Interviewer: The starting design is an 88-residue minibinder against a putative bacterial transcriptional regulator of the ArsR family.

Target: MRGMEDAPRTVLDERQVNLIGKALAEPRRRQILKEIGSASEPTPCGAVAQRHPVSAATLSHHMKELERAGLVRMCRQGKFVFLVLQRDVLNAYLAQLAEI

Starting binder: MIKMEYLEDEESVGMSIYKLEKDGKEYIVEAFSWYKNENGELLVNFSKYLADEEDDPDHEMSTVYLESEEDYDDPEKMAEIIKKALEQ

Folding the sequences together gives this model.
Amino acid sequence: MRGMEDAPRTVLDERQVNLIGKALAEPRRRQILKEIGSASEPTPCGAVAQRHPVSAATLSHHMKELERAGLVRMCRQGKFVFLVLQRDVLNAYLAQLAEI
Amino acid sequence: MIKMEYLEDEESVGMSIYKLEKDGKEYIVEAFSWYKNENGELLVNFSKYLADEEDDPDHEMSTVYLESEEDYDDPEKMAEIIKKALEQ
Repeated sequence: MRGMEDAPRTVLDERQVNLIGKALAEPRRRQILKEIGSASEPTPCGAVAQRHPVSAATLSHHMKELERAGLVRMCRQGKFVFLVLQRDVLNAYLAQLAEI
Repeated sequence: MIKMEYLEDEESVGMSIYKLEKDGKEYIVEAFSWYKNENGELLVNFSKYLADEEDDPDHEMSTVYLESEEDYDDPEKMAEIIKKALEQ
């Protein structure tokens, strides 16, 4: 594989690799990632809720699992939370998985 | 008469939690902070469920429109807005 070697500036340890794998196993969390990854700006949590017909508690759980895995950063501004996809973490996971 | 009481914020995902009393029943309302859609409208998505039910993943998210951003920070105004949405 050639081109942008990139490095993910970080190498994920096994604990984080496991957390990412677990987070990605759930289809709802993948749909959330696709939504926020396609946005040009940080996505408000309330906007994600509009497109996912589940309870707020369920959605909160999914967002927390994504943050715990490092796939999403939650940026807090007062009562607002915005979601940002951590592409560097996702790319590092994919690169490490490709080594298998 | 509906009574709505602010309980707490769930800061990890930016929502406010209220207790709603209606007709002798207690409900929990979980309302995300507002956001502005493409049309410039102010929206709040919320869920409501009976306080004595277990977690219920089949609750549907409801949407209300705010007249101003400050409505969200006023629990009495939010109670009126939610009450109207629930009476439909």

How does it sit?

Designer: The binder's Phe32 lies against the target's helical residues Cys45, Gly46, Ala49, Ala56 and Leu59, while its Tyr35 covers target Pro44, Gly46 and Ala47. Binder loops bring Val13 to target Ser60 and Trp34 to target Phe80. These structures, and every change in binding discussed here, come from computation rather than measurement.

Interviewer: With that as the baseline, what does the binder variant Trp34Tyr/Tyr49Gln do?

Designer: It gives a large predicted gain and becomes the baseline. Tyr34 rests on the target's Phe80, as tryptophan did, while Gln49 grazes target Ser55 from a strand position that had no steady contact. The smaller ring may fit better, but neither edit can be credited alone.

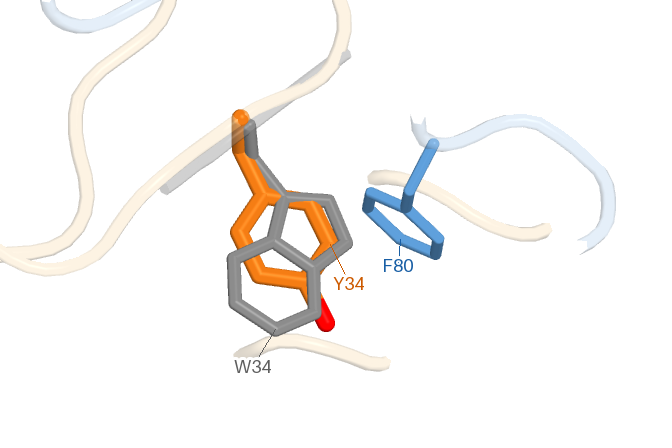
Trp34Tyr beside target Phe80, with the old side chain gray, the new one orange and the target blue. Each close-up shows one of several predicted models, with close polar atoms joined by dashes; the text counts only contacts that most of the models share.

Interviewer: What about Phe32Ile?

Designer: That is predicted to destabilize the complex severely. The phenylalanine spans the target's helical patch from Cys45 to Leu59, and with isoleucine the binder cannot be placed reliably. A short, branched side chain probably cannot fill the space of the broad ring.

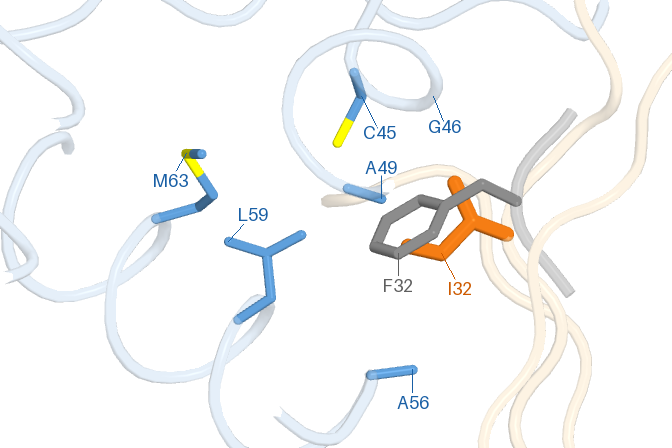
Phe32Ile with target Cys45, Gly46, Ala49, Ala56, Leu59 and Met63.

Interviewer: And Met4Ile/Gln49Glu?

Designer: Predicted binding is about the same, so the baseline stays. Glu49 turns a glancing contact with target Ser55 into a hydrogen bond, without evident benefit. Binder position 4 has no lasting contact either way.

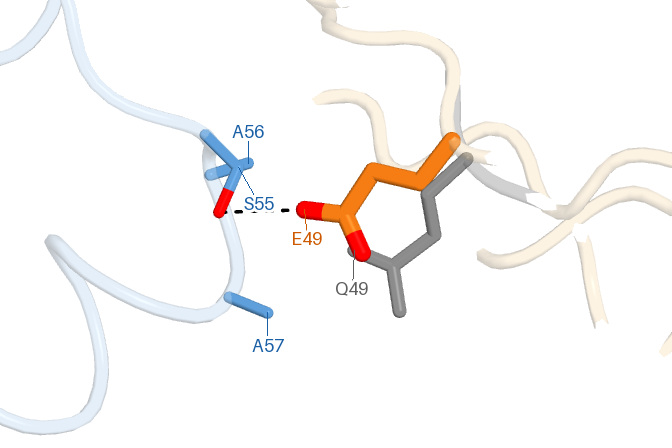
Gln49Glu near target Ser55, Ala56 and Ala57.

Interviewer: How does Met61Ile fare?

Designer: It is expected neither to help nor to hurt, and is not kept. This loop methionine touches the target's Ala49 and Ala56, whereas isoleucine reaches only Ala49. A shorter hydrophobic side chain seems sufficient.

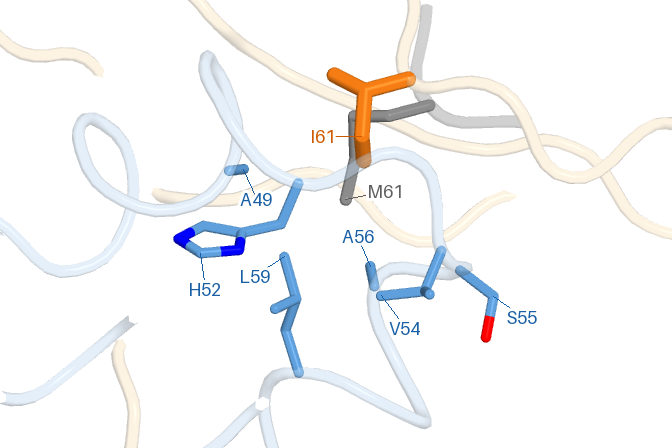
Met61Ile with target residues including Ala49 and Ala56.

Interviewer: What happens with Leu43Glu?

Designer: The prediction is essentially unchanged, and leucine stays. Either residue only brushes target Gln50. The binder's Tyr35 loses its hydrogen bond to that glutamine, which suggests the bond contributes little.

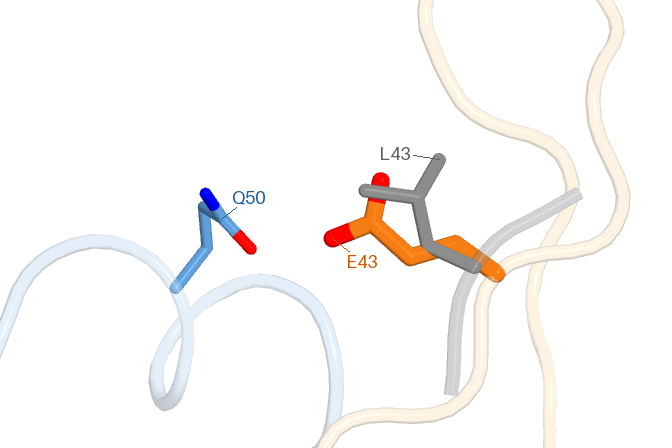
Leu43Glu beside target Gln50.

Interviewer: Suppose the edit is Val13Asn?

Designer: It is predicted to be neutral and is not carried forward. Valine sits against the target's Ser60, Lys64 and Met74, while asparagine hydrogen-bonds to Lys64. Binder Glu10 and Ser12 lose their links to that lysine, but binder Asp9 gains a salt bridge to target Lys79, so the changes may cancel.

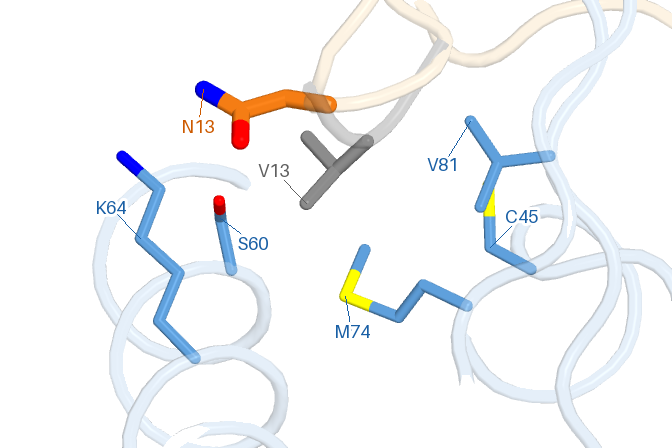
Val13Asn with target Ser60, Lys64 and Met74.

Interviewer: What does Tyr34Val do?

Designer: It brings a predicted loss. Valine still touches target Phe80 and adds Lys79, but may be a poor substitute for one ring lying against another. Contacts also shift elsewhere, with binder Ser12 losing its hydrogen bonds to target Lys64 and Arg76.

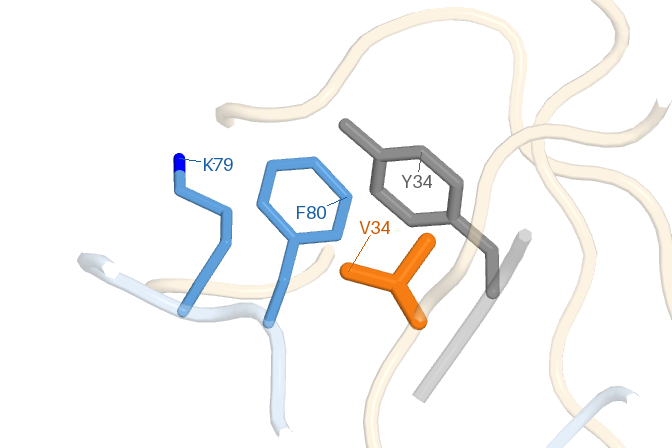
Tyr34Val beside target Lys79 and Phe80.

Interviewer: And Asp9Phe, on the binder's first strand?

Designer: This edit is predicted to stabilize the complex, and it joins the baseline. Aspartate hardly reaches target Lys79, whereas phenylalanine lies against it. Lysine has a long hydrocarbon stem that can suit a ring, although removing the aspartate could also be what matters.

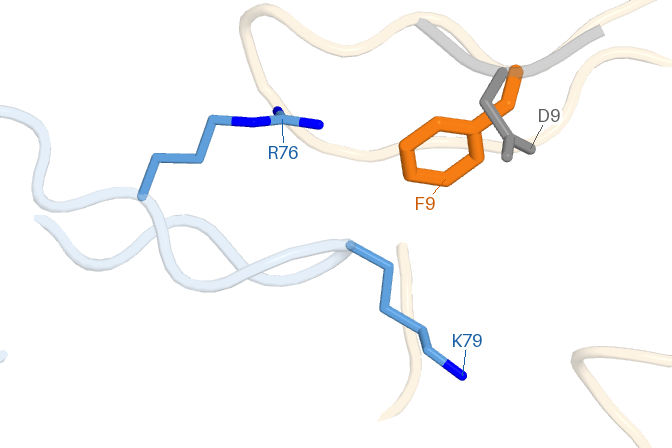
Asp9Phe near target Arg76 and Lys79.

Interviewer: How about His59Leu?

Designer: It is expected to hurt. Histidine touches target Ser55, and leucine extends that loop contact to Pro53 and Val54. However, binder Val13 loses target Met63 and Met74, and binder Glu10 loses its salt bridge to target Lys64. The local packing may come at the expense of the fit elsewhere.

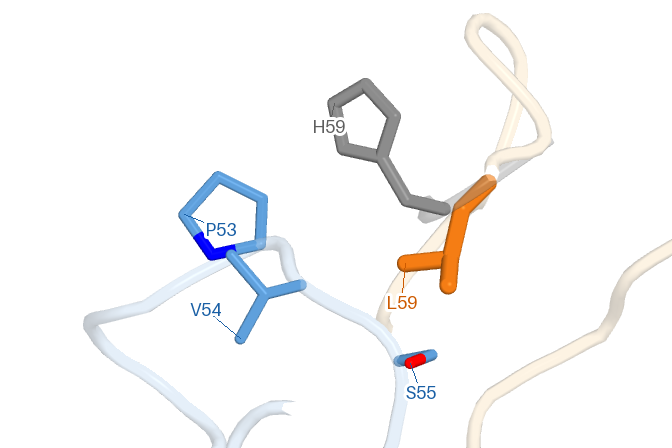
His59Leu with target Pro53, Val54 and Ser55.

Interviewer: What comes of Tyr34Val/Tyr35Met?

Designer: A large predicted loss. In the baseline, Tyr34 meets target Lys79 and Phe80, while Tyr35 covers target Pro44, Gly46 and Ala47 and bonds to Gln50. Without both rings, no dependable bound arrangement emerges. Valine alone was already unfavorable, and losing the second ring probably compounds that.

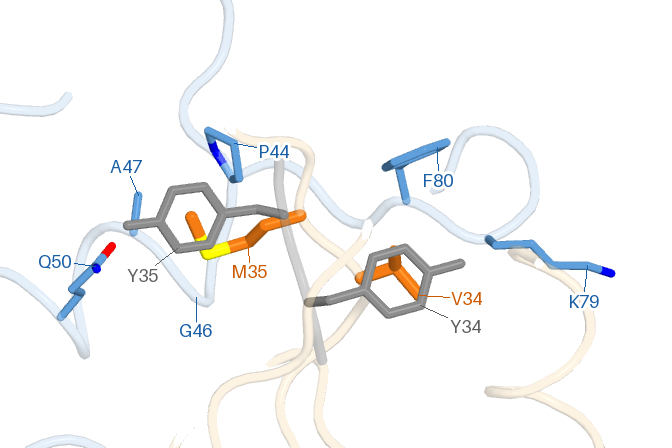
Tyr34Val/Tyr35Met with target Pro44, Gly46, Ala47, Gln50, Lys79 and Phe80.

Interviewer: And Gly14Trp/His59Ser?

Designer: That pair is expected to hurt badly. Gly14 lies just within reach of target Lys79 and Val81, and His59 rests on target Ser55; after the edits, the binder's placement is uncertain. Tryptophan may not fit where glycine sat, but the serine could share the blame.

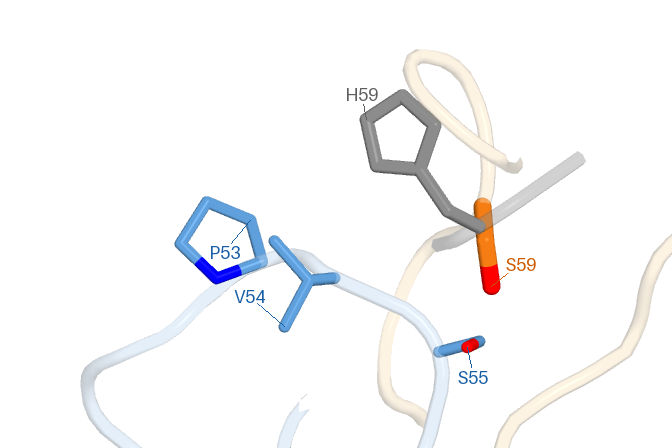
His59Ser near target Pro53, Val54 and Ser55.

Interviewer: What does Tyr35Phe/His59Asn give?

Designer: A predicted gain, so both edits enter the baseline. Phe35 keeps the packing on target Pro44, Gly46 and Ala47, and leans on Gln50 instead of hydrogen-bonding to it. Asn59 stays against target Ser55 and adds a hydrogen bond between their backbones. The tyrosine hydroxyl looks dispensable, and asparagine may favor a useful loop shape, but their contributions cannot be separated.

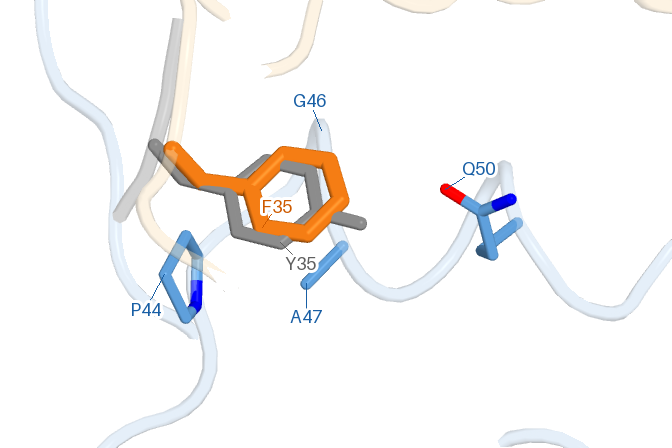
Tyr35Phe with target Pro44, Gly46, Ala47 and Gln50.

Interviewer: How does Tyr34Met compare?

Designer: It is predicted to destabilize the complex. Methionine retains target Phe80 but loses Lys79, which also parts from the binder's Ser33 and Asp73. As with valine, being hydrophobic seems insufficient here.

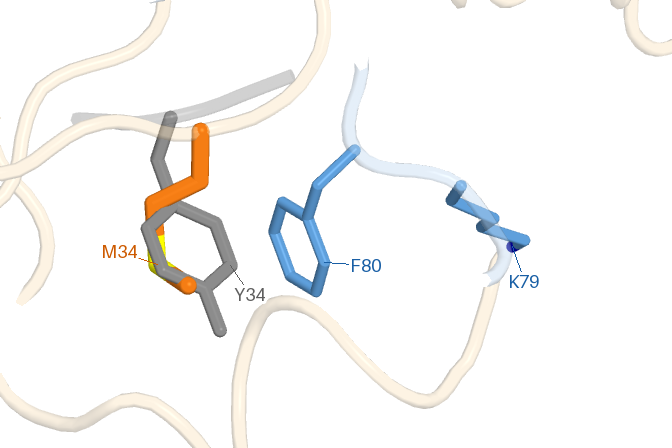
Tyr34Met beside target Lys79 and Phe80.

Interviewer: What about Phe9Pro/Glu10Asp?

Designer: Little change is predicted, and the baseline holds. Proline gives up the ring's contact with target Lys79, while either acid at position 10 only skims target Lys64. That weakens the case that ring packing alone explains the earlier result at position 9.

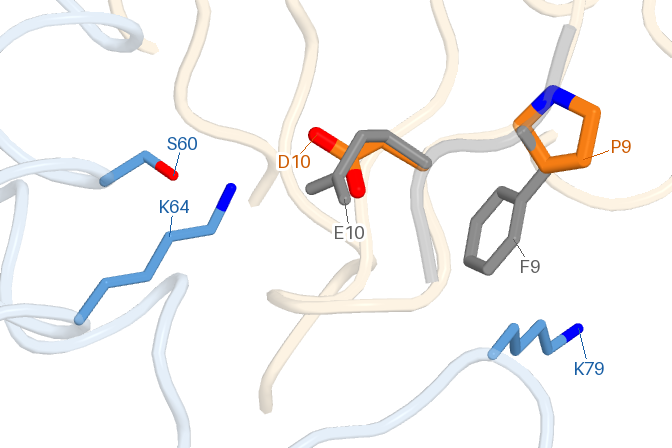
Phe9Pro/Glu10Asp with target Ser60, Lys64 and Lys79.

Interviewer: And Glu30Lys/Met61Ile?

Designer: Modelled binding stays level, so neither is adopted. Glu30 touches target Ala56 and Ala57 and hydrogen-bonds to the latter's backbone; lysine keeps only the Ala57 packing. Ile61 here retains both target Ala49 and Ala56. A negative charge at position 30 appears unnecessary.

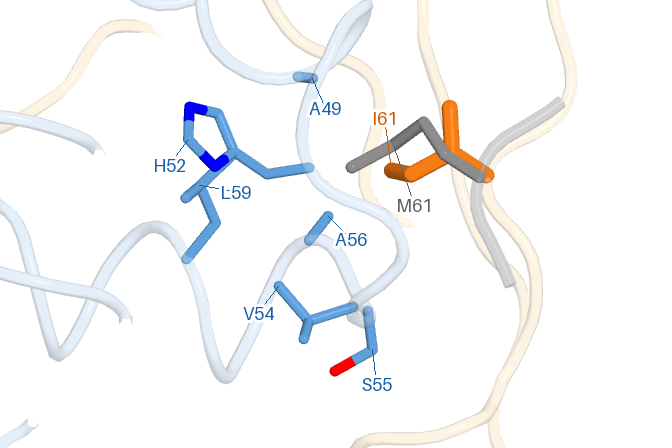
Met61Ile amid target residues including Ala49 and Ala56.

Interviewer: Where does Met15Ser/Glu30Val land?

Designer: It shows a predicted loss. Ser15 drops methionine's faint contacts with target Ala56 and Ser60, and Val30 keeps target Ala56 but loses Ala57. Since glutamate and lysine both reach Ala57, length may matter at position 30, although the edit at 15 could also be responsible.

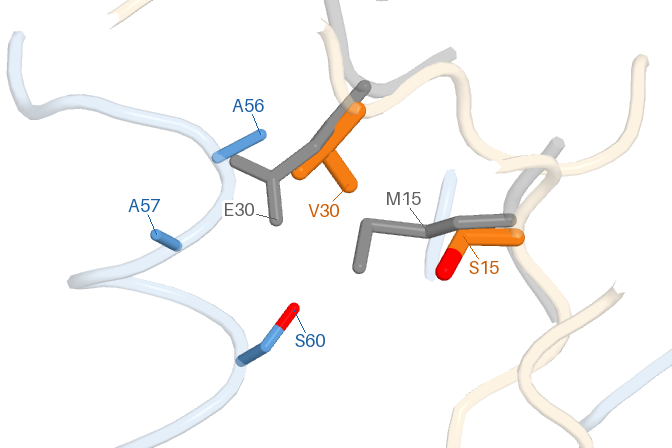
Met15Ser/Glu30Val near target Ala56, Ala57 and Ser60.

Interviewer: What is the effect of Val13Asp/Leu43Gly?

Designer: It is predicted to destabilize the complex greatly. Asp13 gains a hydrogen bond to target Ser60 and a salt bridge to Lys64, but gives up valine's packing, including on target Met63 and Met74. Gly43 loses a marginal contact with target Gln50. A charge beside methionines may be costly, and glycine may loosen the binder's strand.

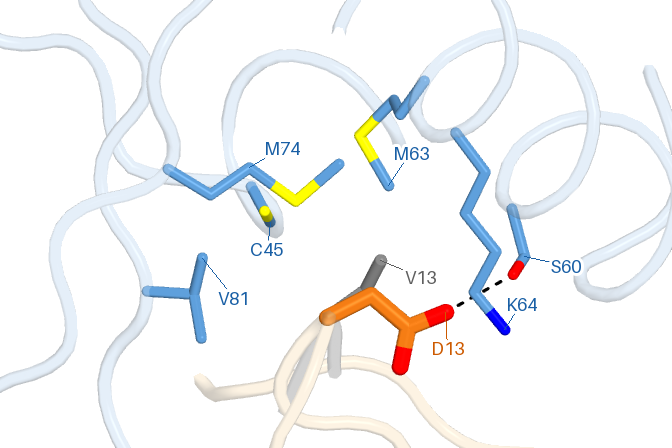
Val13Asp with target Ser60, Met63, Lys64 and Met74.

Interviewer: And Val13Phe/Met61Phe?

Designer: The predicted loss is large. Phe13 keeps target Ser60, Met63 and Met74 but loses Lys64, as does the binder's Ser12. Phe61 holds target Ala49 and trades Ala56 for Pro53. Either ring might be bulky enough to disturb how the binder sits.

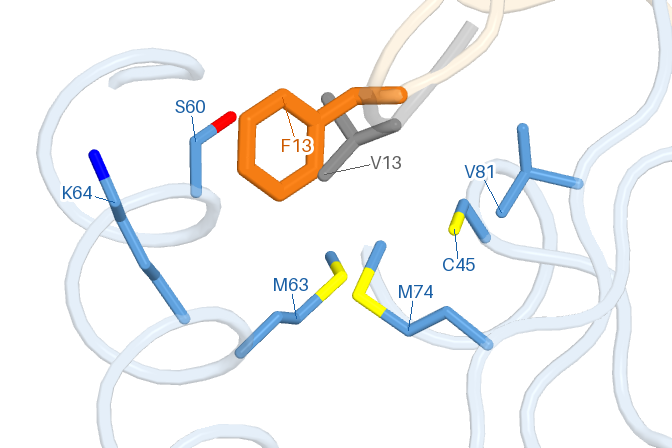
Val13Phe beside target Ser60, Met63, Lys64 and Met74.

Interviewer: How does Tyr34Val/Met61Trp do?

Designer: It is expected to hurt. Val34 loses target Lys79 and scarcely meets Phe80, while Trp61 adds target Leu59 to Ala49 and Ala56. Valine was unfavorable by itself, so this says little against the tryptophan.

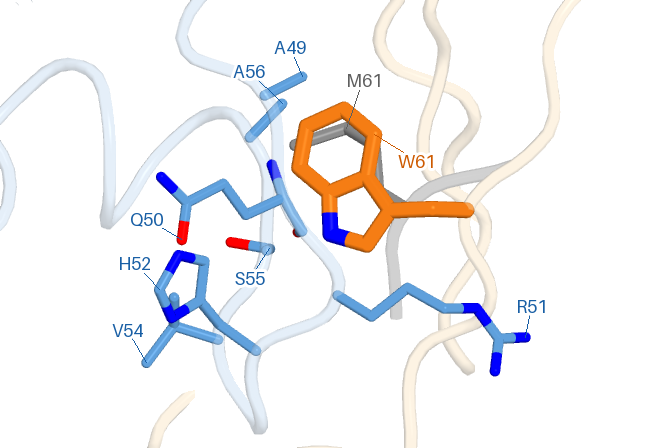
Met61Trp with target residues including Ala49 and Ala56.

Interviewer: Which design ranks best overall?

Designer: The one carrying Asp9Phe/Trp34Tyr/Tyr35Phe/Tyr49Gln/His59Asn, with a large predicted gain over the start and a confidently modelled interface.

Its sequence: MIKMEYLEFEESVGMSIYKLEKDGKEYIVEAFSYFKNENGELLVNFSKQLADEEDDPDNEMSTVYLESEEDYDDPEKMAEIIKKALEQ

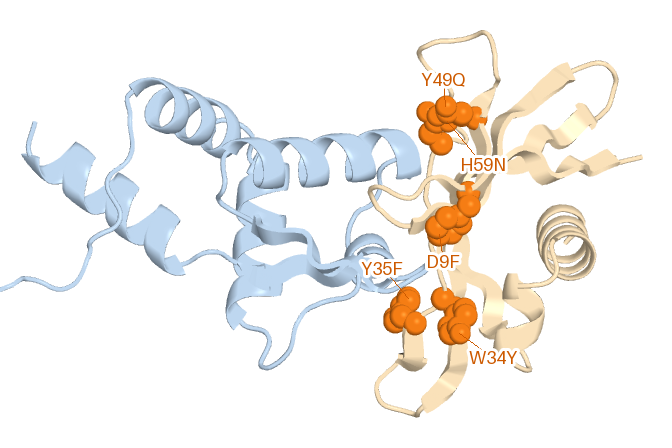
The whole final complex, with the target pale blue, the binder pale orange and side chains that differ from the start as orange spheres.

Interviewer: So what does this target want from a binder?

Designer: The predictions favor an aromatic center: Phe32 on the target's helical patch, Phe35 over its Pro44, Gly46 and Ala47, and Tyr34 against its Lys79 and Phe80. They also favor phenylalanine over aspartate at binder position 9, and a compact, uncharged residue at 13. Around these, the best design has Asn59 pairing with the backbone of target Ser55, a long side chain at 30 reaching target Ala57, and hydrogen bonds from Ser12, Ser33, Asn45 and Ser47. Position 61 accepts methionine or isoleucine.

The predictions argue against swapping the central rings for aliphatic side chains, and against leucine at 59. Less certainly, because the edits came in pairs, they disfavor bulk at 13 or 14 and an acid at 13. An extra hydrogen bond or salt bridge is not expected to help if it costs the close packing around it.